The target is a DUF3168 domain-containing protein from Alphaproteobacteria.

Target sequence: MSAELAFQAGLLGHLSASPSVQGVFGHPARLFDRAPGGIAYPFVSLGRGESESADGDGVDLIEHRLTLHVWGRRDDADSVKTGIGALRKALRAGVPELDGAWRCVTCHVVYADVFSASDSRLLHALVRVRALIEAG

Starting antibody Fv, numbered sequentially along each chain: VH: QVQLVQSGAEVKKPGASVKVSCKAFGYTFTDYAMHWVRQAPGQGLEWVGWIIPNFGYTRYAQKFQGRVTMTRDTSISTAYMELSRLRSDDTAVYYCARDKWIHFGGVLDYWGQGTMVTVSS VL: DIQMTQSPSSVSASVGDRVTIACQASQSISNYLNWYQQRPGKAPQLLIYKASELQSGVPSRFSGSGSGTDFTLTINSLQPEDFATYYCQQSLSTPYTFGGGTKLEIK

Co-folded model of the target and the binder:
């Protein structure tokens, strides 16, 4: 399993298990790699990721950056911002557990902003997560 | 390879508007934010704003808020910056520059050749 | 806004010299500091990102260091093509501000 696939699966599992995330996105949490049609708001979908080698002395590290998309209704004005807070809290509580030979060393929200979507009834947050991943 | 090609030089009167284009080649235009940066003659670099081409979302430096509009046409991989109510201190070379990171990160890895905008009476 | 202060504003040096250029941020920017080179009449080019990472194709004589508020660009063994203006830029938060530039001139 690639580091990217292991990180995406581990991240979804970690966030889905978080009580703070469940409090905003439901139980089971509305977190998707690819959101199905007709899903209720608010929800999170995974965006594009990229990785870069971040090797140090005797340690093989991969820096991974992933965008999360938080979608919410404009008339539920706080849902997207509360969702961002829940994602931050879940990642402060611990790092995702990864499958295979991979270990997540750090995982943080490093950027978040809220936009009015082209559908004027929706808000859309772009949330960047930065992780350092080690081959174990 | 990655290339950004900008429209030609413009000469404008104060109070007019200018629209500069930036056509992208050699990469998936919708995957990376496009920034605009200007440089007055003999001066340093000043960030104007960015657009995320996939969604059309923008952020502008406060000093340009209300005077600048950034748009794009994804069908021809082209970004645009329009600056209105031009003043003589808007005279500058305007660059488009691609964000290095998918979506954005503020690191500008490829730049257009620049478009000179001259505002004179 | 985060202000970026570069020093010196200009420096004269000879081919083969070692040159350092300093950049200071008005608040901590962690390692969100980038360096650009601008040759006369040309667009800027990315040299270094994340304070110390060389952009692809940039010669190893360029190096960057620093974290927080104080950063340095070092050019070892100057070449004729290195005589240009150098800018630092923070990428922590918008507006993504640049330093005032350092013009490196041949002695």
């Amino acid at each position: 399993m690639s580091a990217e696939l292991a990180f995406q699966a581990g991240l979804l599992g970690h966030l889905s298990a978080s009580p703070s995330v469940q409090g905003v996105f439901g139980h089971p949490a509305r977190l998707f790699d690819r959101a199905p049609g007709g899903i209720a708001y608010p929800f999170v979908s995974l965006g594009r990721g990229e990785s870069e080698s971040a090797d140090g002395d005797g340690v093989d590290l991969i820096e991974h950056r992933l965008t999360l998309h938080v979608w919410g209704r404009r008339d539920d004005a706080d849902s997207v911002k509360t969702g961002i807070g829940a994602l931050r809290k879940a990642l402060r509580a611990g790092v995702p557990e990864l499958d295979g030979a991979w270990r997540c060393v750090t995982c943080h929200v490093v950027y978040a902003d809220v936009f009015s979507a082209s559908d004027s009834r929706l808000l859309h947050a772009l949330v960047r997560v930065r992780a350092l991943i080690e081959a174990g | 390879q990655v290339q950004l090609v900008q429209s030609g030089a413009e000469v404008k009167k104060p109070g007019a508007s200018v629209k500069v284009s930036c056509k992208a080649f050699g990469y998936t235009f919708t995957d990376y934010a496009m920034h605009w940066v200007r440089q007055a003659p003999g001066q340093g670099l000043e960030w104007v704003g960015w657009i995320i081409p996939n969604f059309g979302y923008t952020r502008y430096a406060q000093k340009f808020q209300g005077r600048v509009t950034m748009t794009r046409d994804t069908s021809i991989s082209t970004a645009y910056m329009e600056l209105s109510r031009l003043r003589s201190d808007d005279t500058a070379v305007y660059y488009c520059a691609r964000d290095k990171w998918i979506h954005f990160g503020g690191v500008l890895d490829y730049w257009g050749q620049g478009t000179m905008v001259t505002v004179s009476s | 806004d985060i202000q970026m202060t570069q020093s010196p504003s200009s420096v004269s040096a000879s081919v083969g010299d070692r040159v350092t250029i300093a950049c200071q941020a008005s608040q901590s920017i962690s390692n969100y500091l980038n360096w650009y080179q601008q040759r006369p009449g040309k667009a800027p080019q990315l040299l270094i990102y994340k304070a110390s990472e060389l952009q692809s194709g940039v010669p190893s004589r360029f190096s960057g260091s620093g974290s927080g508020t104080d950063f340095t660009l070092t050019i070892n063994s100057l070449q004729p093509e290195d005589f240009a203006t150098y800018y630092c830029q923070q990428s922590l938060s918008t507006p993504y501000t640049f330093g005032g530039g350092t013009k490196l001139e041949i002695k």

All structures here are computed models of the complex, and the binding outcomes are predicted from them rather than measured.

## Design 1: heavy Trp50→Tyr

Heavy Trp50, in CDR-H2, rests against target Phe115. Replacing it with tyrosine is predicted to destabilize the complex severely, and the starting design remains the parent sequence. The variant cannot be placed reliably on the target, so its contacts are unknown. A plausible inference is that the smaller ring cannot cover the phenylalanine as the indole does.

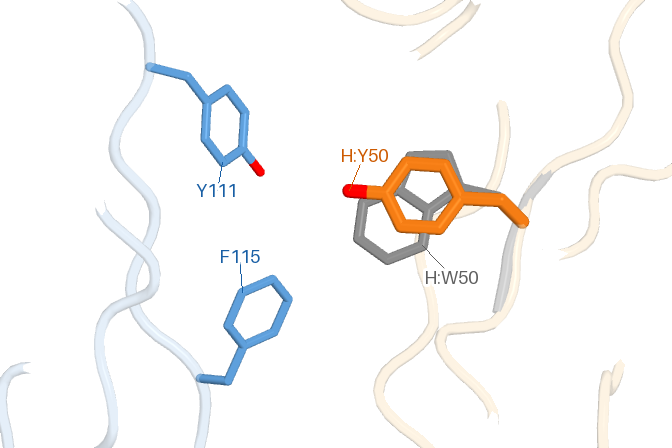
Heavy Trp50→Tyr laid onto the parent pose, with the old side chain in gray, the new in orange, and target Tyr111 and Phe115 in blue. The close-ups each come from a single predicted structure, whose polar contacts are dashed; some don't hold up in repeat predictions, and the text doesn't count them.

## Design 2: heavy Phe55→Tyr and Phe104→Pro

Heavy Phe55 in CDR-H2 contacts target His69 and His124, while heavy Phe104 in CDR-H3 lies against target Tyr111 and Leu126 and hydrogen-bonds through its backbone to Arg128. The predicted effect of substituting tyrosine and proline, respectively, is strongly negative. No dependable binding geometry emerges. Proline may distort CDR-H3, or the added hydroxyl may fit poorly, but their contributions cannot be separated.

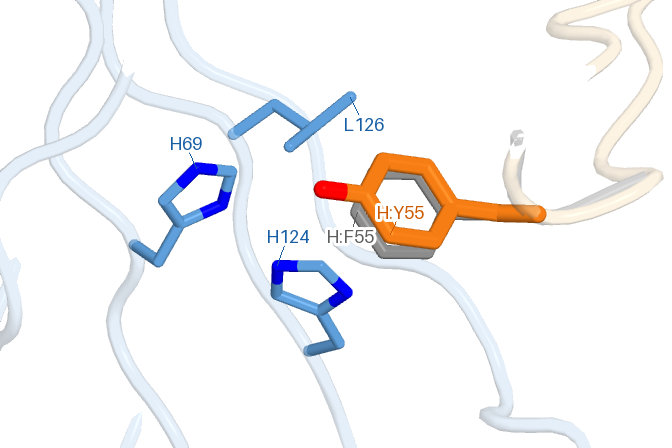
Heavy Phe55→Tyr laid onto the parent pose, with target His69, His124 and Leu126.

## Design 3: heavy Asp31→Glu

In CDR-H1, heavy Asp31 forms a salt bridge with target Arg48. Lengthening it to glutamate leaves predicted stability essentially unchanged, and aspartate stays. Glutamate preserves the bridge and also lies along the arginine, suggesting that charge matters more here than reach.

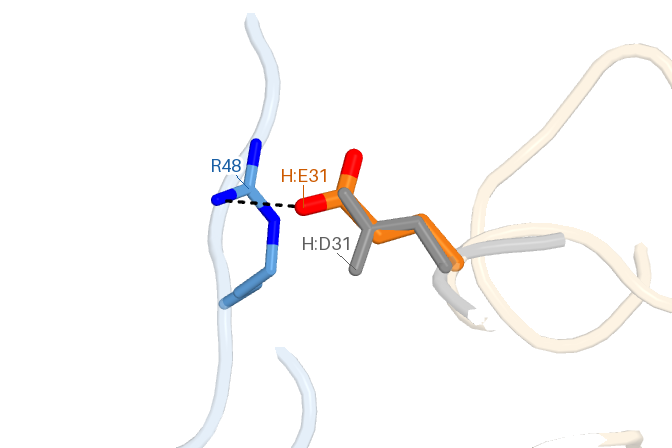
Heavy Asp31→Glu beside target Arg48.

## Design 4: light Tyr32→Trp

Light Tyr32, in CDR-L1, only grazes target Val110. Tryptophan at this position has a large negative predicted effect, and the antibody's placement becomes uncertain. So slight an original contact does not explain the loss, although the edge of the interface may lack room for a larger ring.

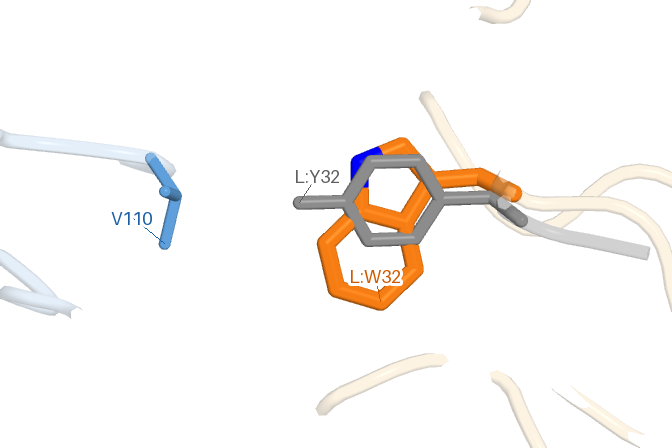
Light Tyr32→Trp with target Val110.

## Design 5: heavy Trp101→Gly

This substitution removes a CDR-H3 side chain that lies across target Glu50 and Arg65. It is predicted to destabilize the complex greatly, leaving no trustworthy model of the contacts. An indole offers a broad surface to long charged side chains, and glycine probably both forfeits that packing and loosens the loop.

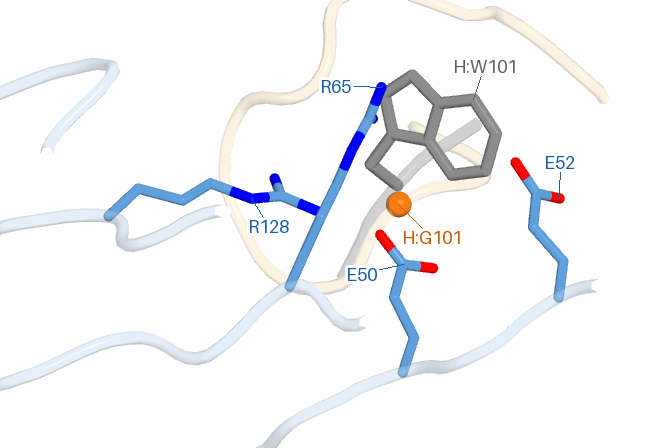
Heavy Trp101→Gly with target Glu50, Glu52, Arg65 and Arg128.

## Design 6: heavy Phe55→Pro

Heavy Phe55, whose ring meets target His69 and His124, is now changed alone, to proline. The predicted effect is again strongly negative, with no well-defined bound arrangement. Loss of aromatic contact with the histidines and a restricted CDR-H2 backbone are both possible causes.

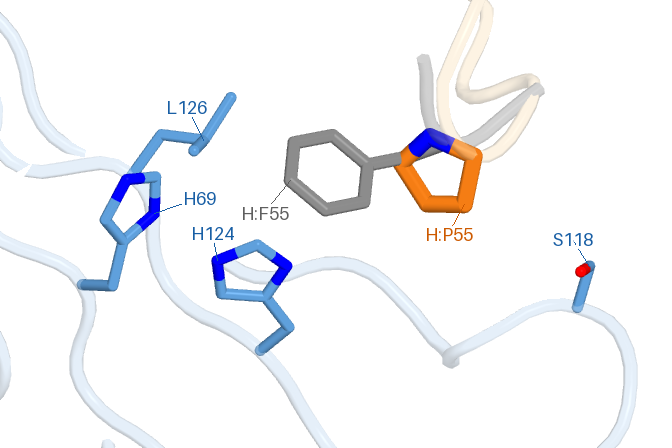
Heavy Phe55→Pro with target His69, Ser118, His124 and Leu126.

## Design 7: light Tyr32→Phe

Phenylalanine keeps the ring of light Tyr32, which brushes target Val110, but lacks its hydroxyl. The substitution is predicted to destabilize the complex, though less than tryptophan does. Its contacts cannot be assigned with confidence. Together, the two results suggest that a more hydrophobic side chain suits this peripheral site poorly.

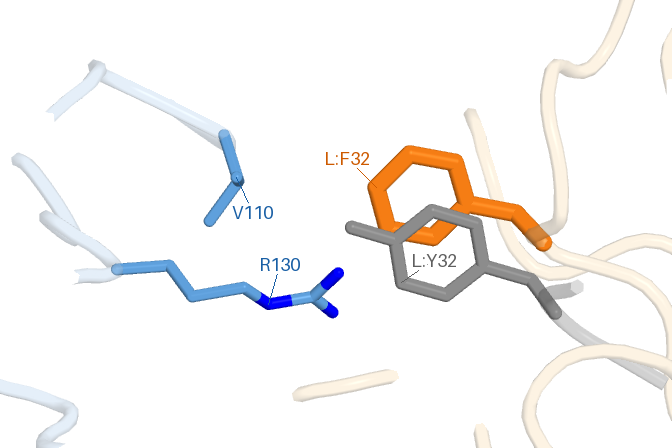
Light Tyr32→Phe with target Val110 and Arg130.

## Design 8: heavy His103→Tyr and Phe104→Leu

These substitutions are neighbors in CDR-H3, where heavy His103 touches target Thr67 and heavy Phe104 engages target Tyr111, Leu126 and Arg128. Their combined predicted effect is neutral, and neither is carried forward. The new tyrosine reaches target Leu126 as well as Thr67, whereas the leucine retains only target Tyr111 and lacks the backbone hydrogen bond. A gain at one position may offset a loss at the other.

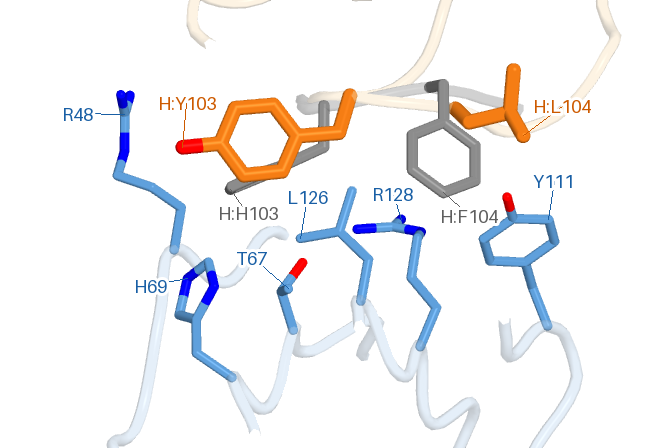
Heavy His103→Tyr and Phe104→Leu with target Thr67, Tyr111, Leu126 and Arg128.

## Design 9: heavy His103→Gln

Glutamine replaces the ring of heavy His103, next to target Thr67, with a flexible amide. No appreciable change in stability is predicted, so the parent sequence stands. The glutamine both touches the threonine and hydrogen-bonds to it, apparently serving about as well as the similarly polar histidine.

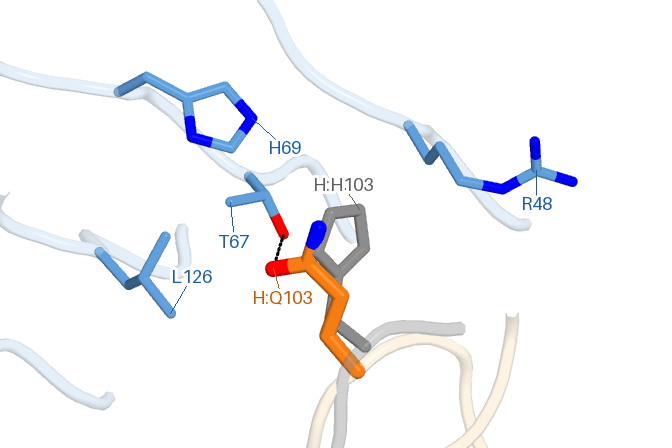
Heavy His103→Gln with target Arg48, Thr67, His69 and Leu126.

## Design 10: heavy Asn54→Glu

Heavy Asn54, in CDR-H2, makes no persistent contact with the target. Glutamate here is predicted to stabilize the complex and enters the parent sequence. It forms a salt bridge with target Arg48, and heavy Phe104 gains packing against target Arg128. The likely benefit is that a longer, negatively charged side chain brings an unused position within reach of a positive partner.

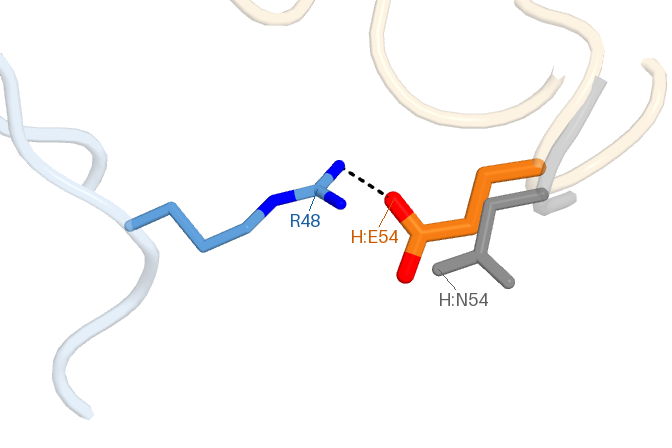
Heavy Asn54→Glu beside target Arg48.

## Design 11: heavy Trp50→Val and Tyr57→Leu

Both of these CDR-H2 aromatics contact target Phe115, and heavy Tyr57 also meets target Ala117 and His124, hydrogen-bonding to the latter. Making both aliphatic has a strongly negative predicted effect. The variant has no credible modeled orientation. Neither substitution can be blamed alone, but the result is consistent with Design 1 in suggesting that target Phe115 needs large rings around it.

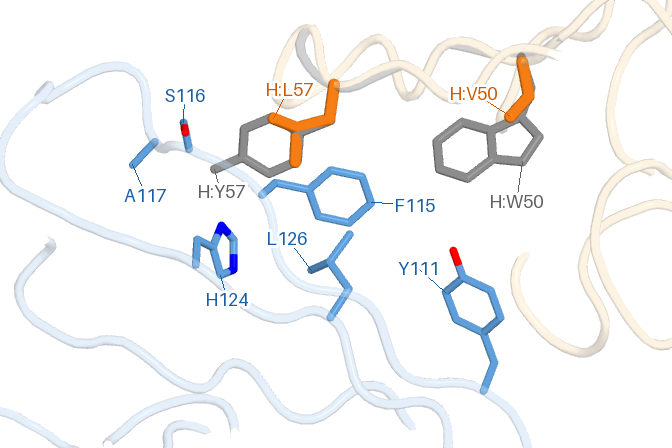
Heavy Trp50→Val and Tyr57→Leu laid onto the parent pose, with target Tyr111, Phe115, Ala117 and His124.

## Design 12: heavy Ile102→Glu

In the parent sequence, heavy Ile102 of CDR-H3 sits against target Arg48 and Glu50, with a backbone hydrogen bond to Glu50. The predicted effect of glutamate is negative, and isoleucine is retained. The backbone bond and arginine contact survive, but no salt bridge forms, packing against target Glu50 disappears, and heavy His103 loses a hydrogen bond to target Thr67. Repulsion between the neighboring carboxylates may outweigh any attraction to the arginine.

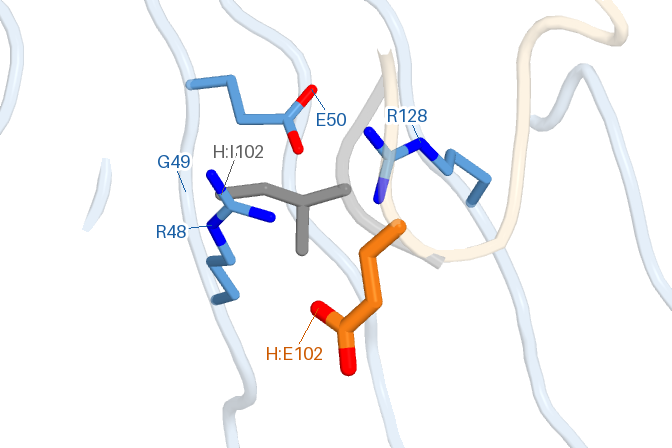
Heavy Ile102→Glu with target Arg48, Gly49, Glu50 and Arg128.

## Design 13: heavy His103→Tyr and light Glu53→Thr

Heavy His103 now rests on target Thr67 and hydrogen-bonds to it and to Arg48, while light Glu53 in CDR-L2 has no lasting target contact. Together, tyrosine and threonine are predicted to stabilize the complex, and both are carried forward. The tyrosine spans target Thr67 and His69, the threonine makes no steady contact, and heavy Phe104 loses its packing against target Leu126. The larger ring may cover the strands better, or removing a negative charge may help CDR-L2 approach acidic target residues. Neither substitution is tested alone, so the credit belongs to the pair.

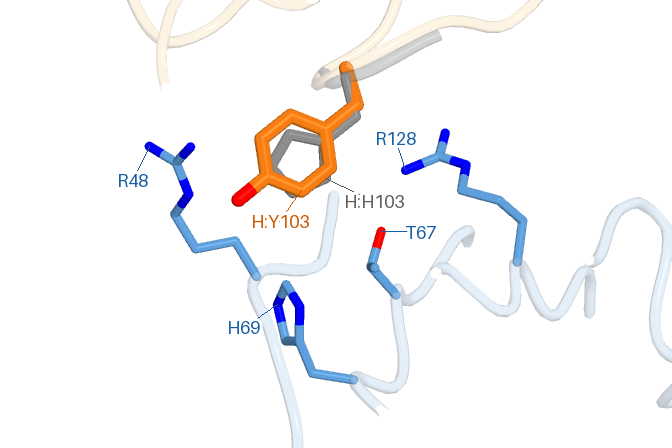
Heavy His103→Tyr with target Arg48, Thr67, His69 and Arg128.

## Design 14: light Tyr49→Lys

Light Tyr49, a framework residue, lies against target Glu52 and hydrogen-bonds to it. With lysine in its place, the complex is predicted to be destabilized, and the parent sequence is kept. Lysine does form a salt bridge with that glutamate, but the ring's packing is gone, as is that of heavy Ile102 against target Glu50. A flexible ion pair, which is costly to desolvate, seems not to repay those losses.

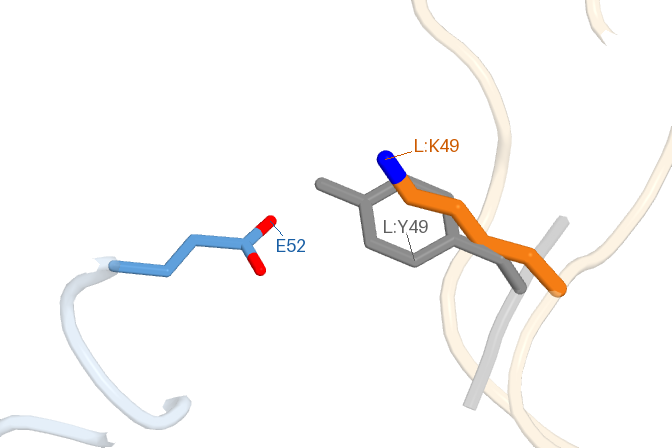
Light Tyr49→Lys beside target Glu52.

## Design 15: light Tyr32→Asn

Light Tyr32, at this stage in marginal contact with target Val110 and Arg130, becomes asparagine. The predicted effect is positive, and the substitution joins the parent sequence. Asparagine has no persistent target contact, but heavy Phe104 regains target Leu126. Given the losses with tryptophan and phenylalanine, a small polar residue may help indirectly, remaining solvated while leaving CDR-H3 room to settle.

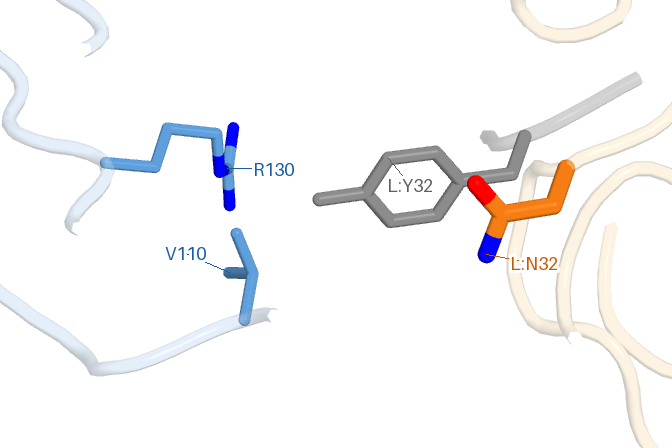
Light Tyr32→Asn with target Val110 and Arg130.

## Design 16: heavy Phe104→Ile

Heavy Phe104 contacts target Tyr111 and Leu126, and its backbone hydrogen-bonds to target Arg128. Isoleucine is predicted to stabilize the complex and is adopted. It keeps only the contact with target Tyr111, while heavy Phe55 picks up target Leu126. The contacts alone do not account for the gain, though a compact branched side chain may let the heavy-chain loops fit together better on the target.

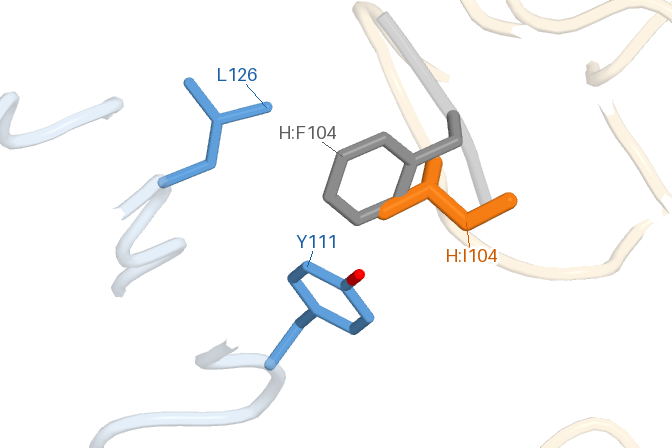
Heavy Phe104→Ile with target Tyr111 and Leu126.

## The resulting sequence and the target's preferences

Design 16 is the best of the series, with a large predicted stabilization relative to the start. It carries heavy Asn54→Glu, His103→Tyr and Phe104→Ile together with light Tyr32→Asn and Glu53→Thr, and its interface is modeled with confidence.

Final sequence: VH: QVQLVQSGAEVKKPGASVKVSCKAFGYTFTDYAMHWVRQAPGQGLEWVGWIIPEFGYTRYAQKFQGRVTMTRDTSISTAYMELSRLRSDDTAVYYCARDKWIYIGGVLDYWGQGTMVTVSS VL: DIQMTQSPSSVSASVGDRVTIACQASQSISNNLNWYQQRPGKAPQLLIYKASTLQSGVPSRFSGSGSGTDFTLTINSLQPEDFATYYCQQSLSTPYTFGGGTKLEIK

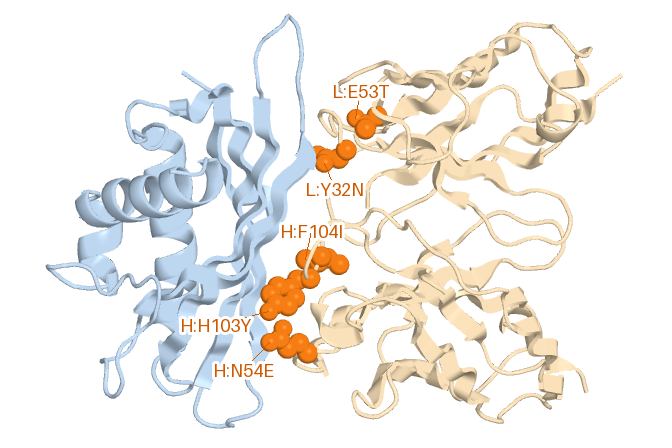
The whole final complex, with the target in pale blue, the binder in pale orange and side chains that differ from the start as orange spheres.

The predictions favor a binder that covers the target's strands with aromatic and aliphatic side chains, chiefly from the heavy chain. In CDR-H2, the rings of Trp50, Phe55 and Tyr57 cover the patch formed by target Tyr111, Phe115, His124 and Leu126. In CDR-H3, Trp101 lies over target Glu50 and Arg65, and the uncharged Ile102 adds packing and backbone hydrogen bonds to target Glu50 and Arg128. Heavy position 103 accepts several side chains capable of hydrogen bonding, with the final tyrosine bonding to target Arg48, and isoleucine is preferred to phenylalanine at heavy position 104.

Around this core, the favored design matches the target's charges. Heavy Asp31 and Glu54 pair with target Arg48, heavy Arg59 with target Asp113, and light Lys50 with target Glu52 and Glu63, although the latter two binder positions are never varied. Light position 49 fares better as tyrosine than as lysine, and light position 32 fares best when small and polar. The predictions argue against shrinking the heavy-chain tryptophans, putting proline or glycine in place of contacting aromatics, placing an acid beside target Glu50, and giving up established packing merely to gain a salt bridge.